The target was 5-carboxymethyl-2-hydroxymuconate isomerase, a bacterial enzyme from Burkholderiales. The site lay mainly on two neighbouring helices, one presenting small side chains and the other a mixture of aliphatic and charged ones. The binder was a nanobody (VHH) of 120 residues.

Target sequence: MPHFILHHSANLNELHVGRCLTAVNAALAASGHFEEIDIKSRAFQAEQFLVGVEARGRAFVAGTLSVLTGRSDDTRREMGAIALKALVSAIAPTSELHIQVSVEVVEIQRETYAKAVIAG

Starting nanobody: EVQLVESGGGVVQPGGSLRLSCAASGFTIRKFIMSWVRQAPGKGPEWVSWIYGRRSLTYYADSVKGRFTISRDNSKNTLYLQMNSLRPEDTALYYCARESFQNVGYIVKSSQGTLVTVSS

Predicted structure:
């Protein structure tokens, strides 16, 4: 049901992606808005990237949280905020890079969403 | 009116303990990201710990993990920080804060601060 996709620039050699995804999933579970097992996250590295017009010293970590329709604006704002807070908390401070961190919340149509479970 | 009133600071020997309290009025602390922030002389603010959600998700800065415990009593609308095994480098002004869901890292309201001094 919720999906979290993390995209980040390739120049984040010390980024612990597993810790980032773990932190975000824990925060979303703590919100009480999701069943814990339904929270699915993954990460992708952007091999080619640019932040503004300068090639050095800049990085990004960009999250997209997909949720089903039917939630209030305030609830979606909370979801984005806690995901971002968790994500930032999982990123080690550095003086070498200017890192922009963001989370966008997008909606998936509830009426057309199809899901199945293949149990073991 | 939103208010945060902290207490419990003071002077303590290295290895000692203190418990900070932060009584909130005008809002329900359970509904927000609540933080303890410290500022040592001549340094910028450091987020020491935060708590969020119905399952009480907690975060600790690496410098305090295992020594500090954040908690809250929702019936008293009060946030706590138990500080054990205190070190001289923990000396700082400590304040509690309610964080924004709209601008993560932005403090919507904070207490005035209570000084914790760890010295022989």
């Amino acid at each position: 049901m919720p999906h979290f996709i993390l995209h980040h620039s390739a120049n984040l050699n010390e980024l612990h992606v597993g810790r980032c995804l773990t932190a975000v999933n824990a925060a979303l579970a703590a919100s009480g808005h999701f069943e814990e097992i339904d929270i699915k996250s993954r990460a992708f590295q952007a091999e080619q990237f640019l932040v503004g017009v300068e090639a050095r010293g800049r990085a990004f970590v960009a999250g997209t949280l997909s949720v089903l329709t039917g939630r209030s604006d305030d609830t979606r704002r909370e979801m984005g905020a806690i995901a971002l807070k968790a994500l930032v908390s999982a990123i080690a401070p550095t003086s070498e890079l200017h890192i922009q961190v963001s989370v966008e919340v997008v909606e998936i149509q509830r009426e057309t969403y199809a899901k199945a479970v293949i149990a073991g | 009116e939103v208010q945060l009133v902290e207490s419990g600071g003071g002077v303590v020997q290295p290895g000692g303990s203190l418990r900070l309290s932060c009584a909130a009025s005008g809002f329900t602390i359970r509904k927000f990201i609540m933080s303890w922030v410290r500022q040592a002389p001549g340094k910028g603010p450091e987020w020491v710990s935060w708590i969020y959600g119905r399952r009480s998700l907690t975060y600790y800065a690496d410098s305090v993990k295992g020594r500090f415990t954040i908690s809250r009593d929702n019936s008293k609308n009060t946030l706590y920080l138990q500080m054990n095994s205190l070190r001289p480098e923990d000396t700082a002004l400590y304040y509690c804060a309610r964080e924004s869901f709209q601008n993560v890292g932005y403090i919507v309201k904070s207490s005035q601060g209570t000084l914790v001094t760890v010295s022989s």

All structures were predicted, and every binding outcome was computed from them rather than measured. Residues are numbered sequentially along each chain, not by an antibody scheme.

At the start, the binder's Tyr52 spanned both helices, touching target Ala30 and Ser31 on the first and Glu78 and Ile82 on the second. Binder Leu57 lay along the first helix, while Ile33, Trp50, Glu99 and Val104 gathered around target Lys85 on the second. Each candidate was compared with the parent sequence, meaning the best design up to that point.

## Candidate 1: Y52F

Against the parent sequence, Y52F was predicted to be far worse. The binder's Tyr52 had formed a hydrogen bond with target Glu78, and phenylalanine kept the ring but lacked the hydroxyl. The variant could not be placed reliably on the target, which suggested that the hydroxyl helped to fix this arrangement.

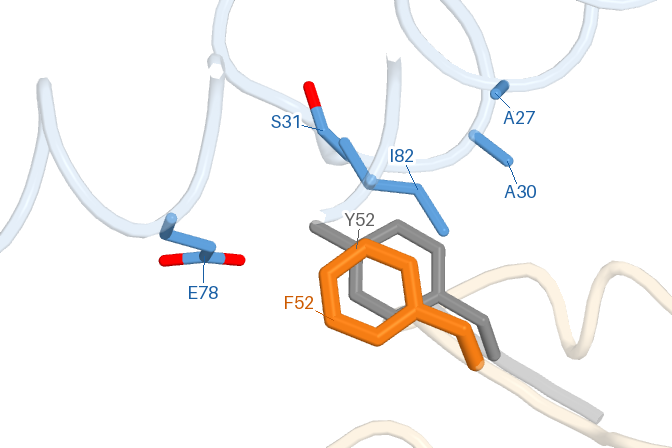
Y52F beside target Ala30, Ser31, Glu78 and Ile82, with the old side chain in gray, the new one in orange and target residues in blue. Throughout, dashed lines are the polar contacts of just the one model drawn; the text goes by what most predictions agree on, which may be fewer bonds.

## Candidate 2: Y52N

The Y52N variant was predicted to bind the target far worse, and no dependable model of the complex emerged. Asparagine can donate hydrogen bonds, but it was probably too short to bridge the helices as tyrosine had.

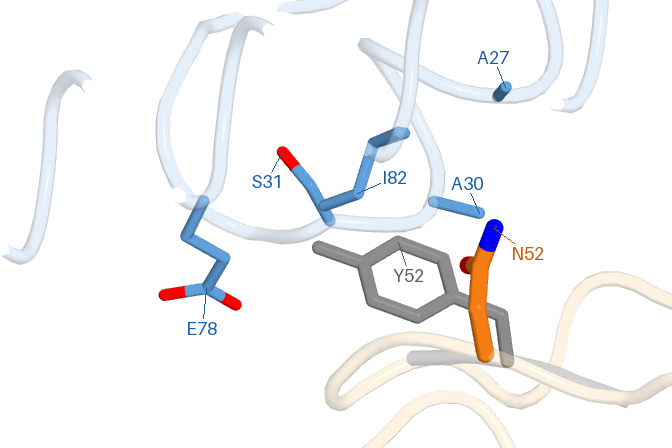
Y52N with target Ala27, Ala30, Ser31, Glu78 and Ile82.

## Candidate 3: Y52N+Q102S

For predicted binding, Y52N+Q102S was very harmful. The second substitution shortened binder Gln102, which had rested against target Arg77. The binder's position was again uncertain, and since Y52N had done similar damage alone, little could be learned about the serine.

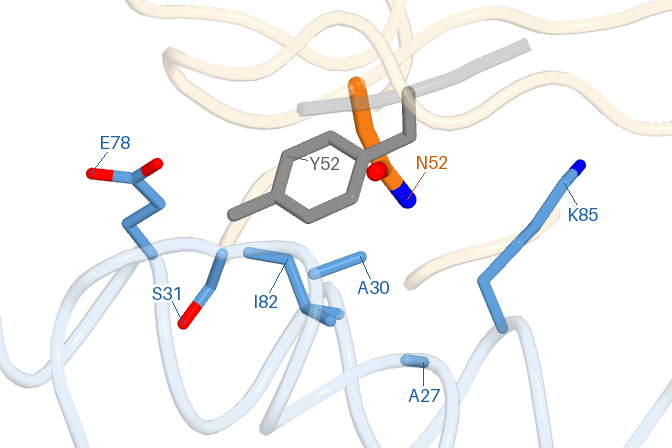
The Y52N substitution of this pair, with target Ala30, Glu78, Ile82 and Lys85.

## Candidate 4: Y52I+R54S

Y52I+R54S pushed predicted binding sharply downward. Binder Arg54 had met target Ala30 through a hydrogen bond between backbones, which serine could in principle retain. Loss of the tyrosine was therefore the likelier cause, although the substitutions came together and left no trustworthy structure to inspect.

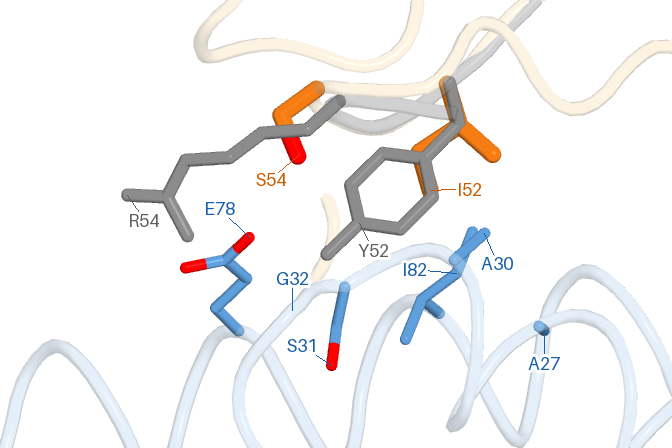
Y52I+R54S laid onto the parent's pose, near target Ala30, Gly32, Glu78 and Ile82.

## Candidate 5: L57I

Compared with the parent sequence, L57I was computed to be about equivalent, and it was not retained. Leucine and isoleucine at binder position 57 both lay against target Ala26, Ala27 and Ala30. This patch of methyl groups apparently accepted either shape.

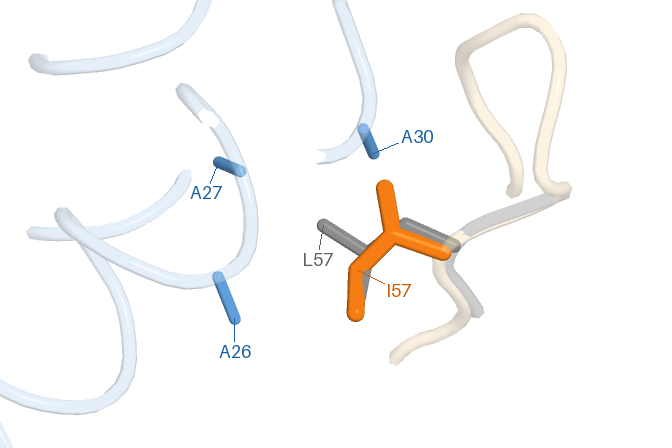
L57I against target Ala26, Ala27 and Ala30.

## Candidate 6: R54L

The R54L variant was expected to bind about as well as the parent sequence, which stayed unchanged. Leucine preserved the backbone hydrogen bond to target Ala30, although neighbouring binder Arg55 lost its contact with that alanine. In this arrangement, position 54 seemed to contribute chiefly through its main chain.

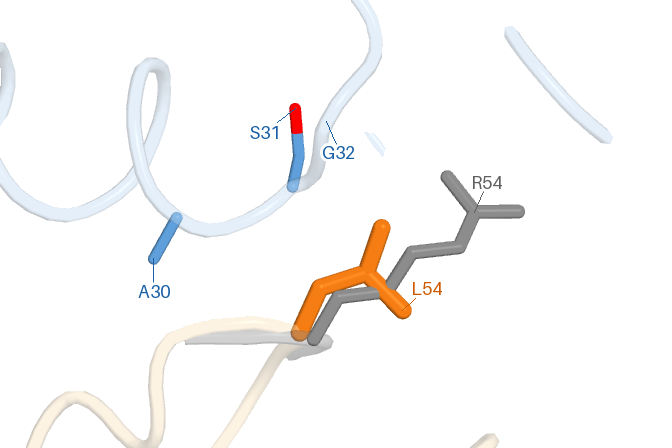
R54L beside target Ala30, Ser31 and Gly32.

## Candidate 7: I33Y+F101K

For modelled binding, I33Y+F101K was severely detrimental. Binder Ile33 had touched target Ile82 and Lys85, while binder Phe101 had covered target Glu78 and Ala81. Tyrosine may have crowded the first site, or lysine may have suited the second poorly, but the complex was too uncertain to tell and neither substitution was tested alone.

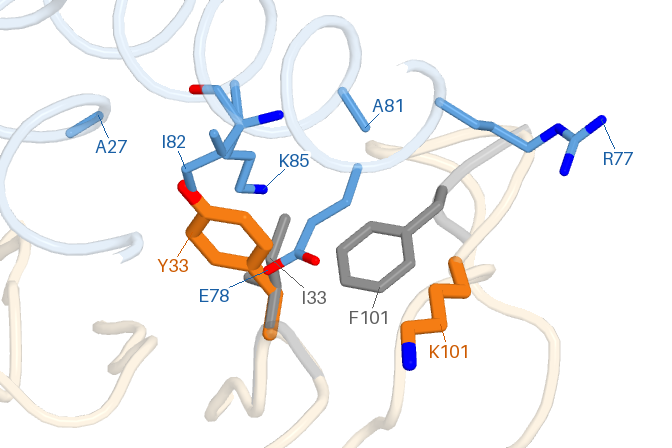
I33Y+F101K laid onto the parent's pose, with target Glu78, Ala81, Ile82 and Lys85.

## Candidate 8: Y59W

Y59W moved predicted binding upward and entered the parent sequence. The binder's Tyr59 had simply leaned on target Ser89, whereas tryptophan kept that contact and added a hydrogen bond to the serine's backbone. An indole offers both a broad face and an NH donor, which plausibly outweighed the accompanying loss of contact between binder Trp50 and target Ala86.

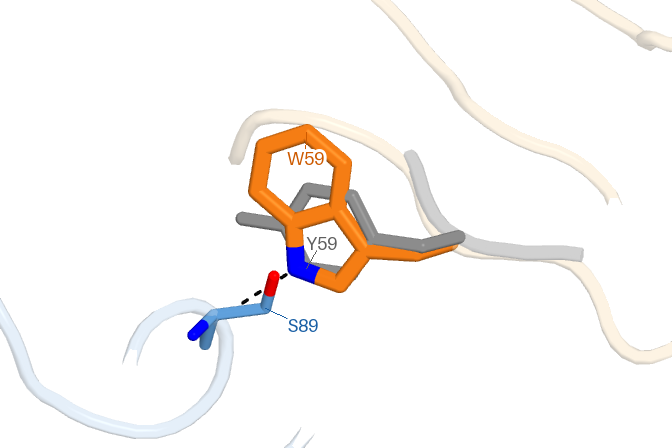
Y59W next to target Ser89.

## Candidate 9: S56G+L57V

Set against the parent sequence, now carrying Trp59, S56G+L57V was predicted to be better, and both substitutions were kept. Neither serine nor glycine at binder position 56 made a lasting contact with the target. The shorter Val57 stayed on target Ala27 and Ala30 but exchanged Ala26 for Ser31.

The whole binder also shifted. Its Trp50 regained target Ala86, its Tyr52 left Ala30 and reached Ala81, and its Arg54 acquired a hydrogen bond to Thr75. In return, binder Ile33 parted from target Ile82, and Trp50 no longer packed against Ser89. A more flexible loop and a smaller side chain may have allowed this reseating, but neither substitution could be credited separately.

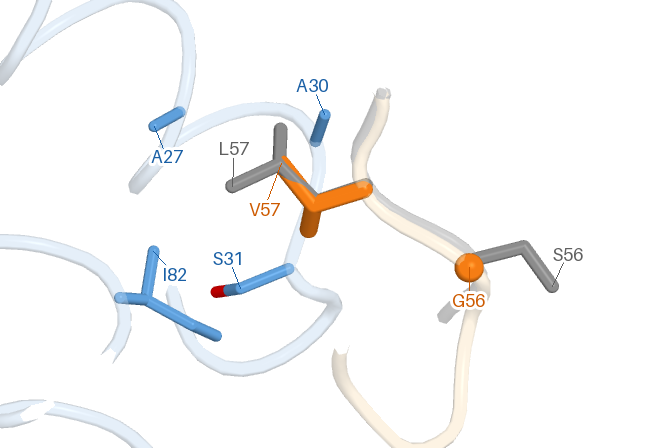
S56G+L57V with the old binder laid onto the new pose, beside target Ala27, Ala30, Ser31 and Ile82.

## Candidate 10: Y52E+G53L

The Y52E+G53L variant was predicted to bind far more weakly, and it had no well-defined placement. In the shifted parent, binder Tyr52 lay across target Glu78, Ala81 and Ile82, with binder Gly53 just grazing Glu78. Glutamate would have brought like charges together, and leucine would have added bulk where there had been no side chain. Either could have contributed.

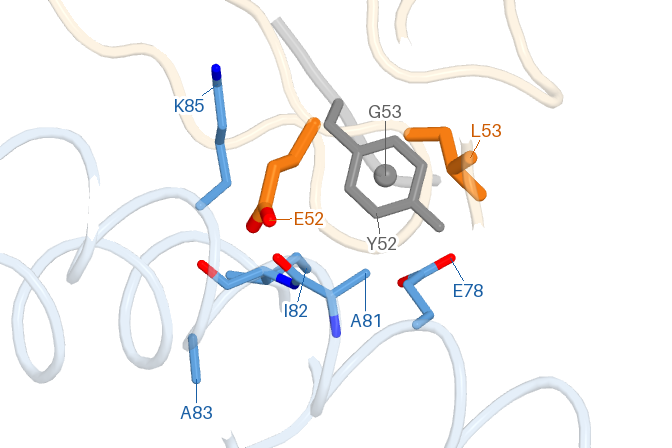
Y52E+G53L laid onto the parent's pose, near target Glu78, Ala81, Ile82 and Lys85.

## Candidate 11: Y52W

For computed binding to the target, Y52W was highly damaging. No reliable complex showed how the indole would meet target Glu78, Ala81 and Ile82. The larger ring probably fitted poorly in the space tyrosine had occupied, another sign that aromatic character alone was insufficient here.

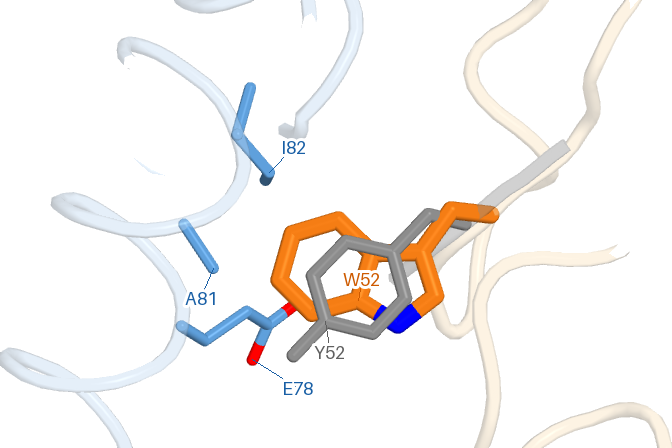
Y52W with target Glu78, Ala81 and Ile82.

## Candidate 12: R55A+V57L

R55A+V57L drove predicted binding downward. Binder Arg55 had rested on target Ser31 and the loop residue Gly32, and alanine made no consistent contact in its place. The restored Leu57 returned to target Ala26, Ala27 and Ala30.

The binder shifted again, recovering several earlier contacts, while its Tyr52 lost packing against target Glu78 and Ala81 and its Trp50 lost Ala86. This partial reversal, with Gly56 still present, suggested that side-chain size at position 57 influenced the seating, although removal of the arginine may have mattered too.

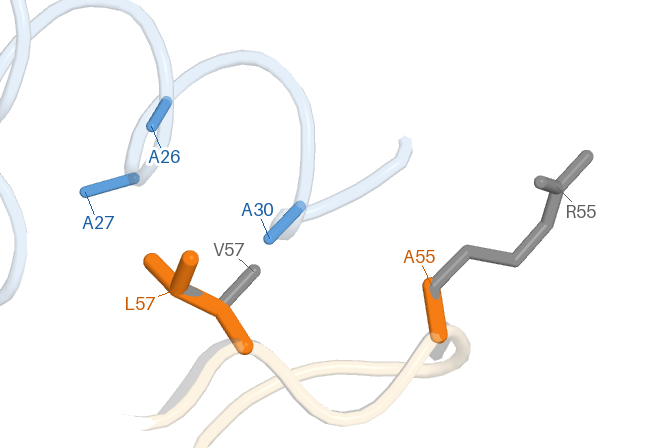
R55A+V57L with the old binder laid onto the new pose, beside target Ala26, Ala27 and Ala30.

## Candidate 13: W50E

Relative to the parent sequence, W50E was computed to be far worse. Binder Trp50 had covered target Lys85 and Ala86 and formed a hydrogen bond with Ser89. Glutamate might have paired with the lysine, yet no credible docking resulted, so a complementary charge seemed a poor replacement for the broad ring.

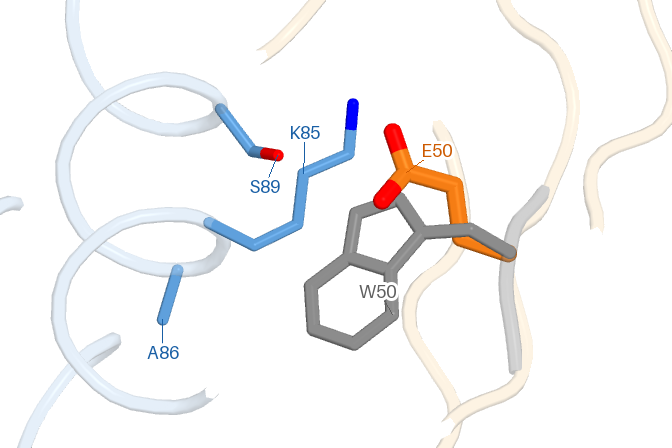
W50E laid onto the parent's pose, with target Lys85, Ala86 and Ser89.

## Candidate 14: I33A

The I33A variant was predicted to bind the target much worse. Binder Ile33 had pressed against target Lys85, which alanine scarcely reached. Lysine carries a long hydrocarbon stem beneath its charge, and the size of the loss suggested that nonpolar packing around it was important.

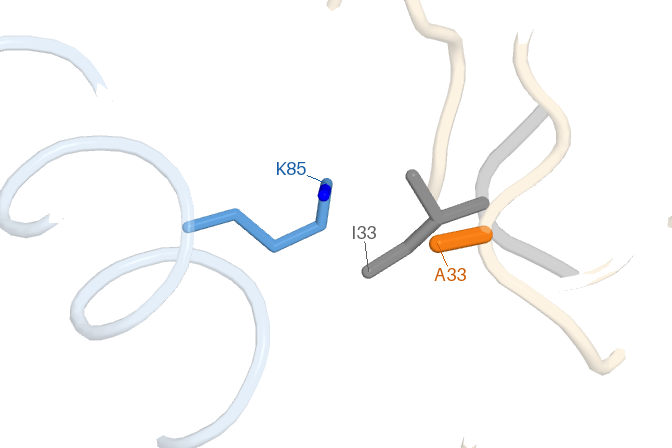
I33A beside target Lys85.

## Candidate 15: Y52I

For predicted binding, Y52I on its own was harmful. Isoleucine maintained the nonpolar contacts with target Ala81 and Ile82 but lost the one with Glu78. An aliphatic side chain thus appeared to perform only part of the tyrosine's role.

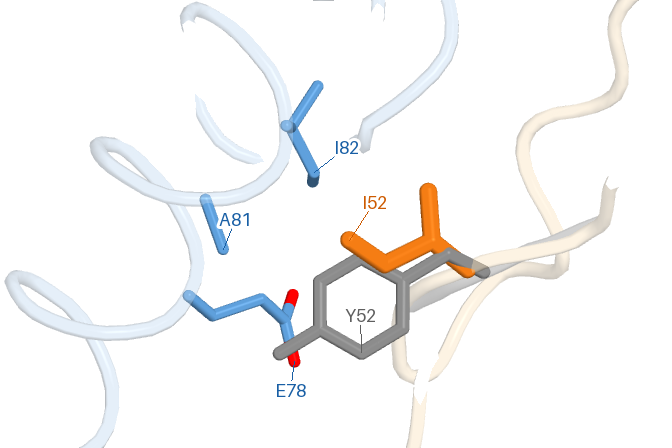
Y52I with target Glu78, Ala81 and Ile82.

## Candidate 16: W50S+R54S

W50S+R54S lowered modelled binding. Binder Ser50 formed a hydrogen bond with target Lys85 but gave up the tryptophan's packing and its bond to Ser89. Binder Arg54 had by now engaged target Thr75 through a hydrogen bond and Glu78 through packing and a salt bridge. Ser54 lost these, though it still hydrogen-bonded to Glu78.

Elsewhere, binder Trp47 met target Lys85, and binder Trp59 traded its packing on Ser89 for Ala27 and Ile82. The new contacts evidently did not compensate, and the loss could not be divided between the two substitutions.

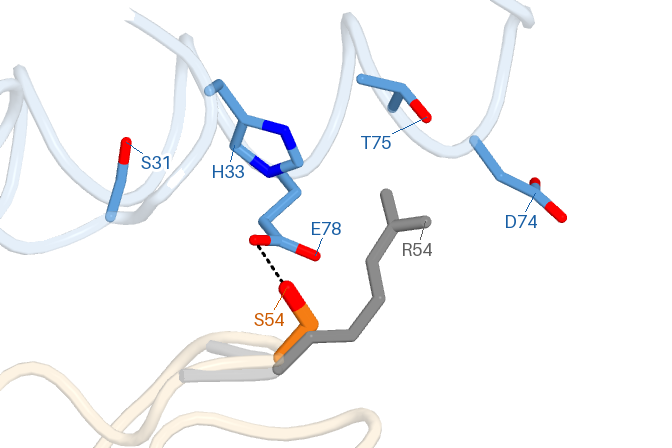
The R54S substitution of this pair, with target Ser31, His33, Asp74, Thr75 and Glu78.

## Candidate 17: F101M

Against the parent sequence, F101M was predicted to be better, and it was kept. Binder Phe101 no longer had any persistent contact with the target, and methionine only brushed target Ala81. So light a contact did not explain the gain.

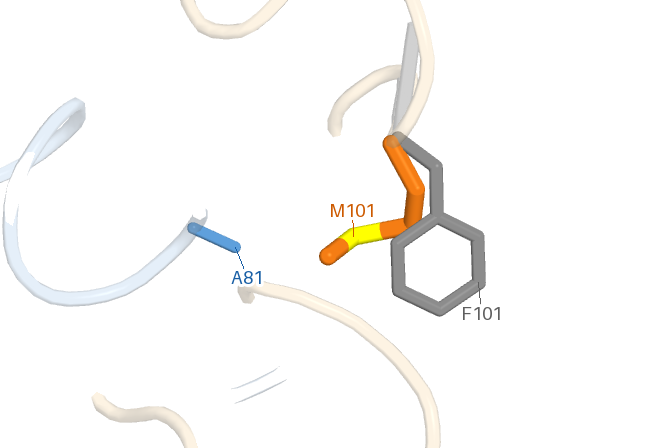
F101M near target Ala81.

## The resulting interface

The best design carried S56G+L57V+Y59W+F101M. It was predicted to bind far better than the starting nanobody, and its interface was modelled with confidence.

Final sequence: EVQLVESGGGVVQPGGSLRLSCAASGFTIRKFIMSWVRQAPGKGPEWVSWIYGRRGVTWYADSVKGRFTISRDNSKNTLYLQMNSLRPEDTALYYCARESMQNVGYIVKSSQGTLVTVSS

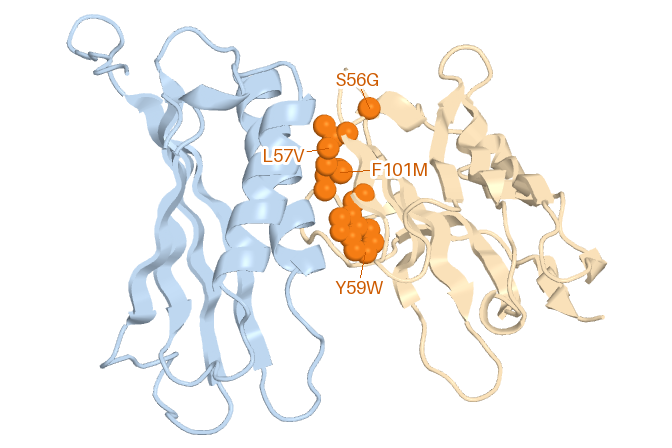
The whole final complex, with the target in pale blue, the binder in pale orange and the side chains that differ from the start as orange spheres.

The predictions favored a binder that enclosed target Lys85, with a substantial aliphatic side chain at position 33 and tryptophan at 50. Binder Val104 added packing there and Glu99 a salt bridge, while binder Asp62 paired with target Arg19, although these three were never varied. At binder position 52, tyrosine surpassed every alternative tried, finally lying across target Glu78, Ala81 and Ile82. Arginine at 54 was replaceable by leucine in the initial arrangement, but in the final one it complemented target Thr75 and Glu78.

Around this core, the models preferred glycine at 56 together with a compact valine at 57 against the alanine-rich helix, tryptophan at 59 to reach the backbone of target Ser89, and, for unclear reasons, methionine at 101. They disfavored replacing the binder's Tyr52, even with another aromatic residue, trimming Ile33 to alanine, or exchanging the ring of Trp50 for an acidic side chain.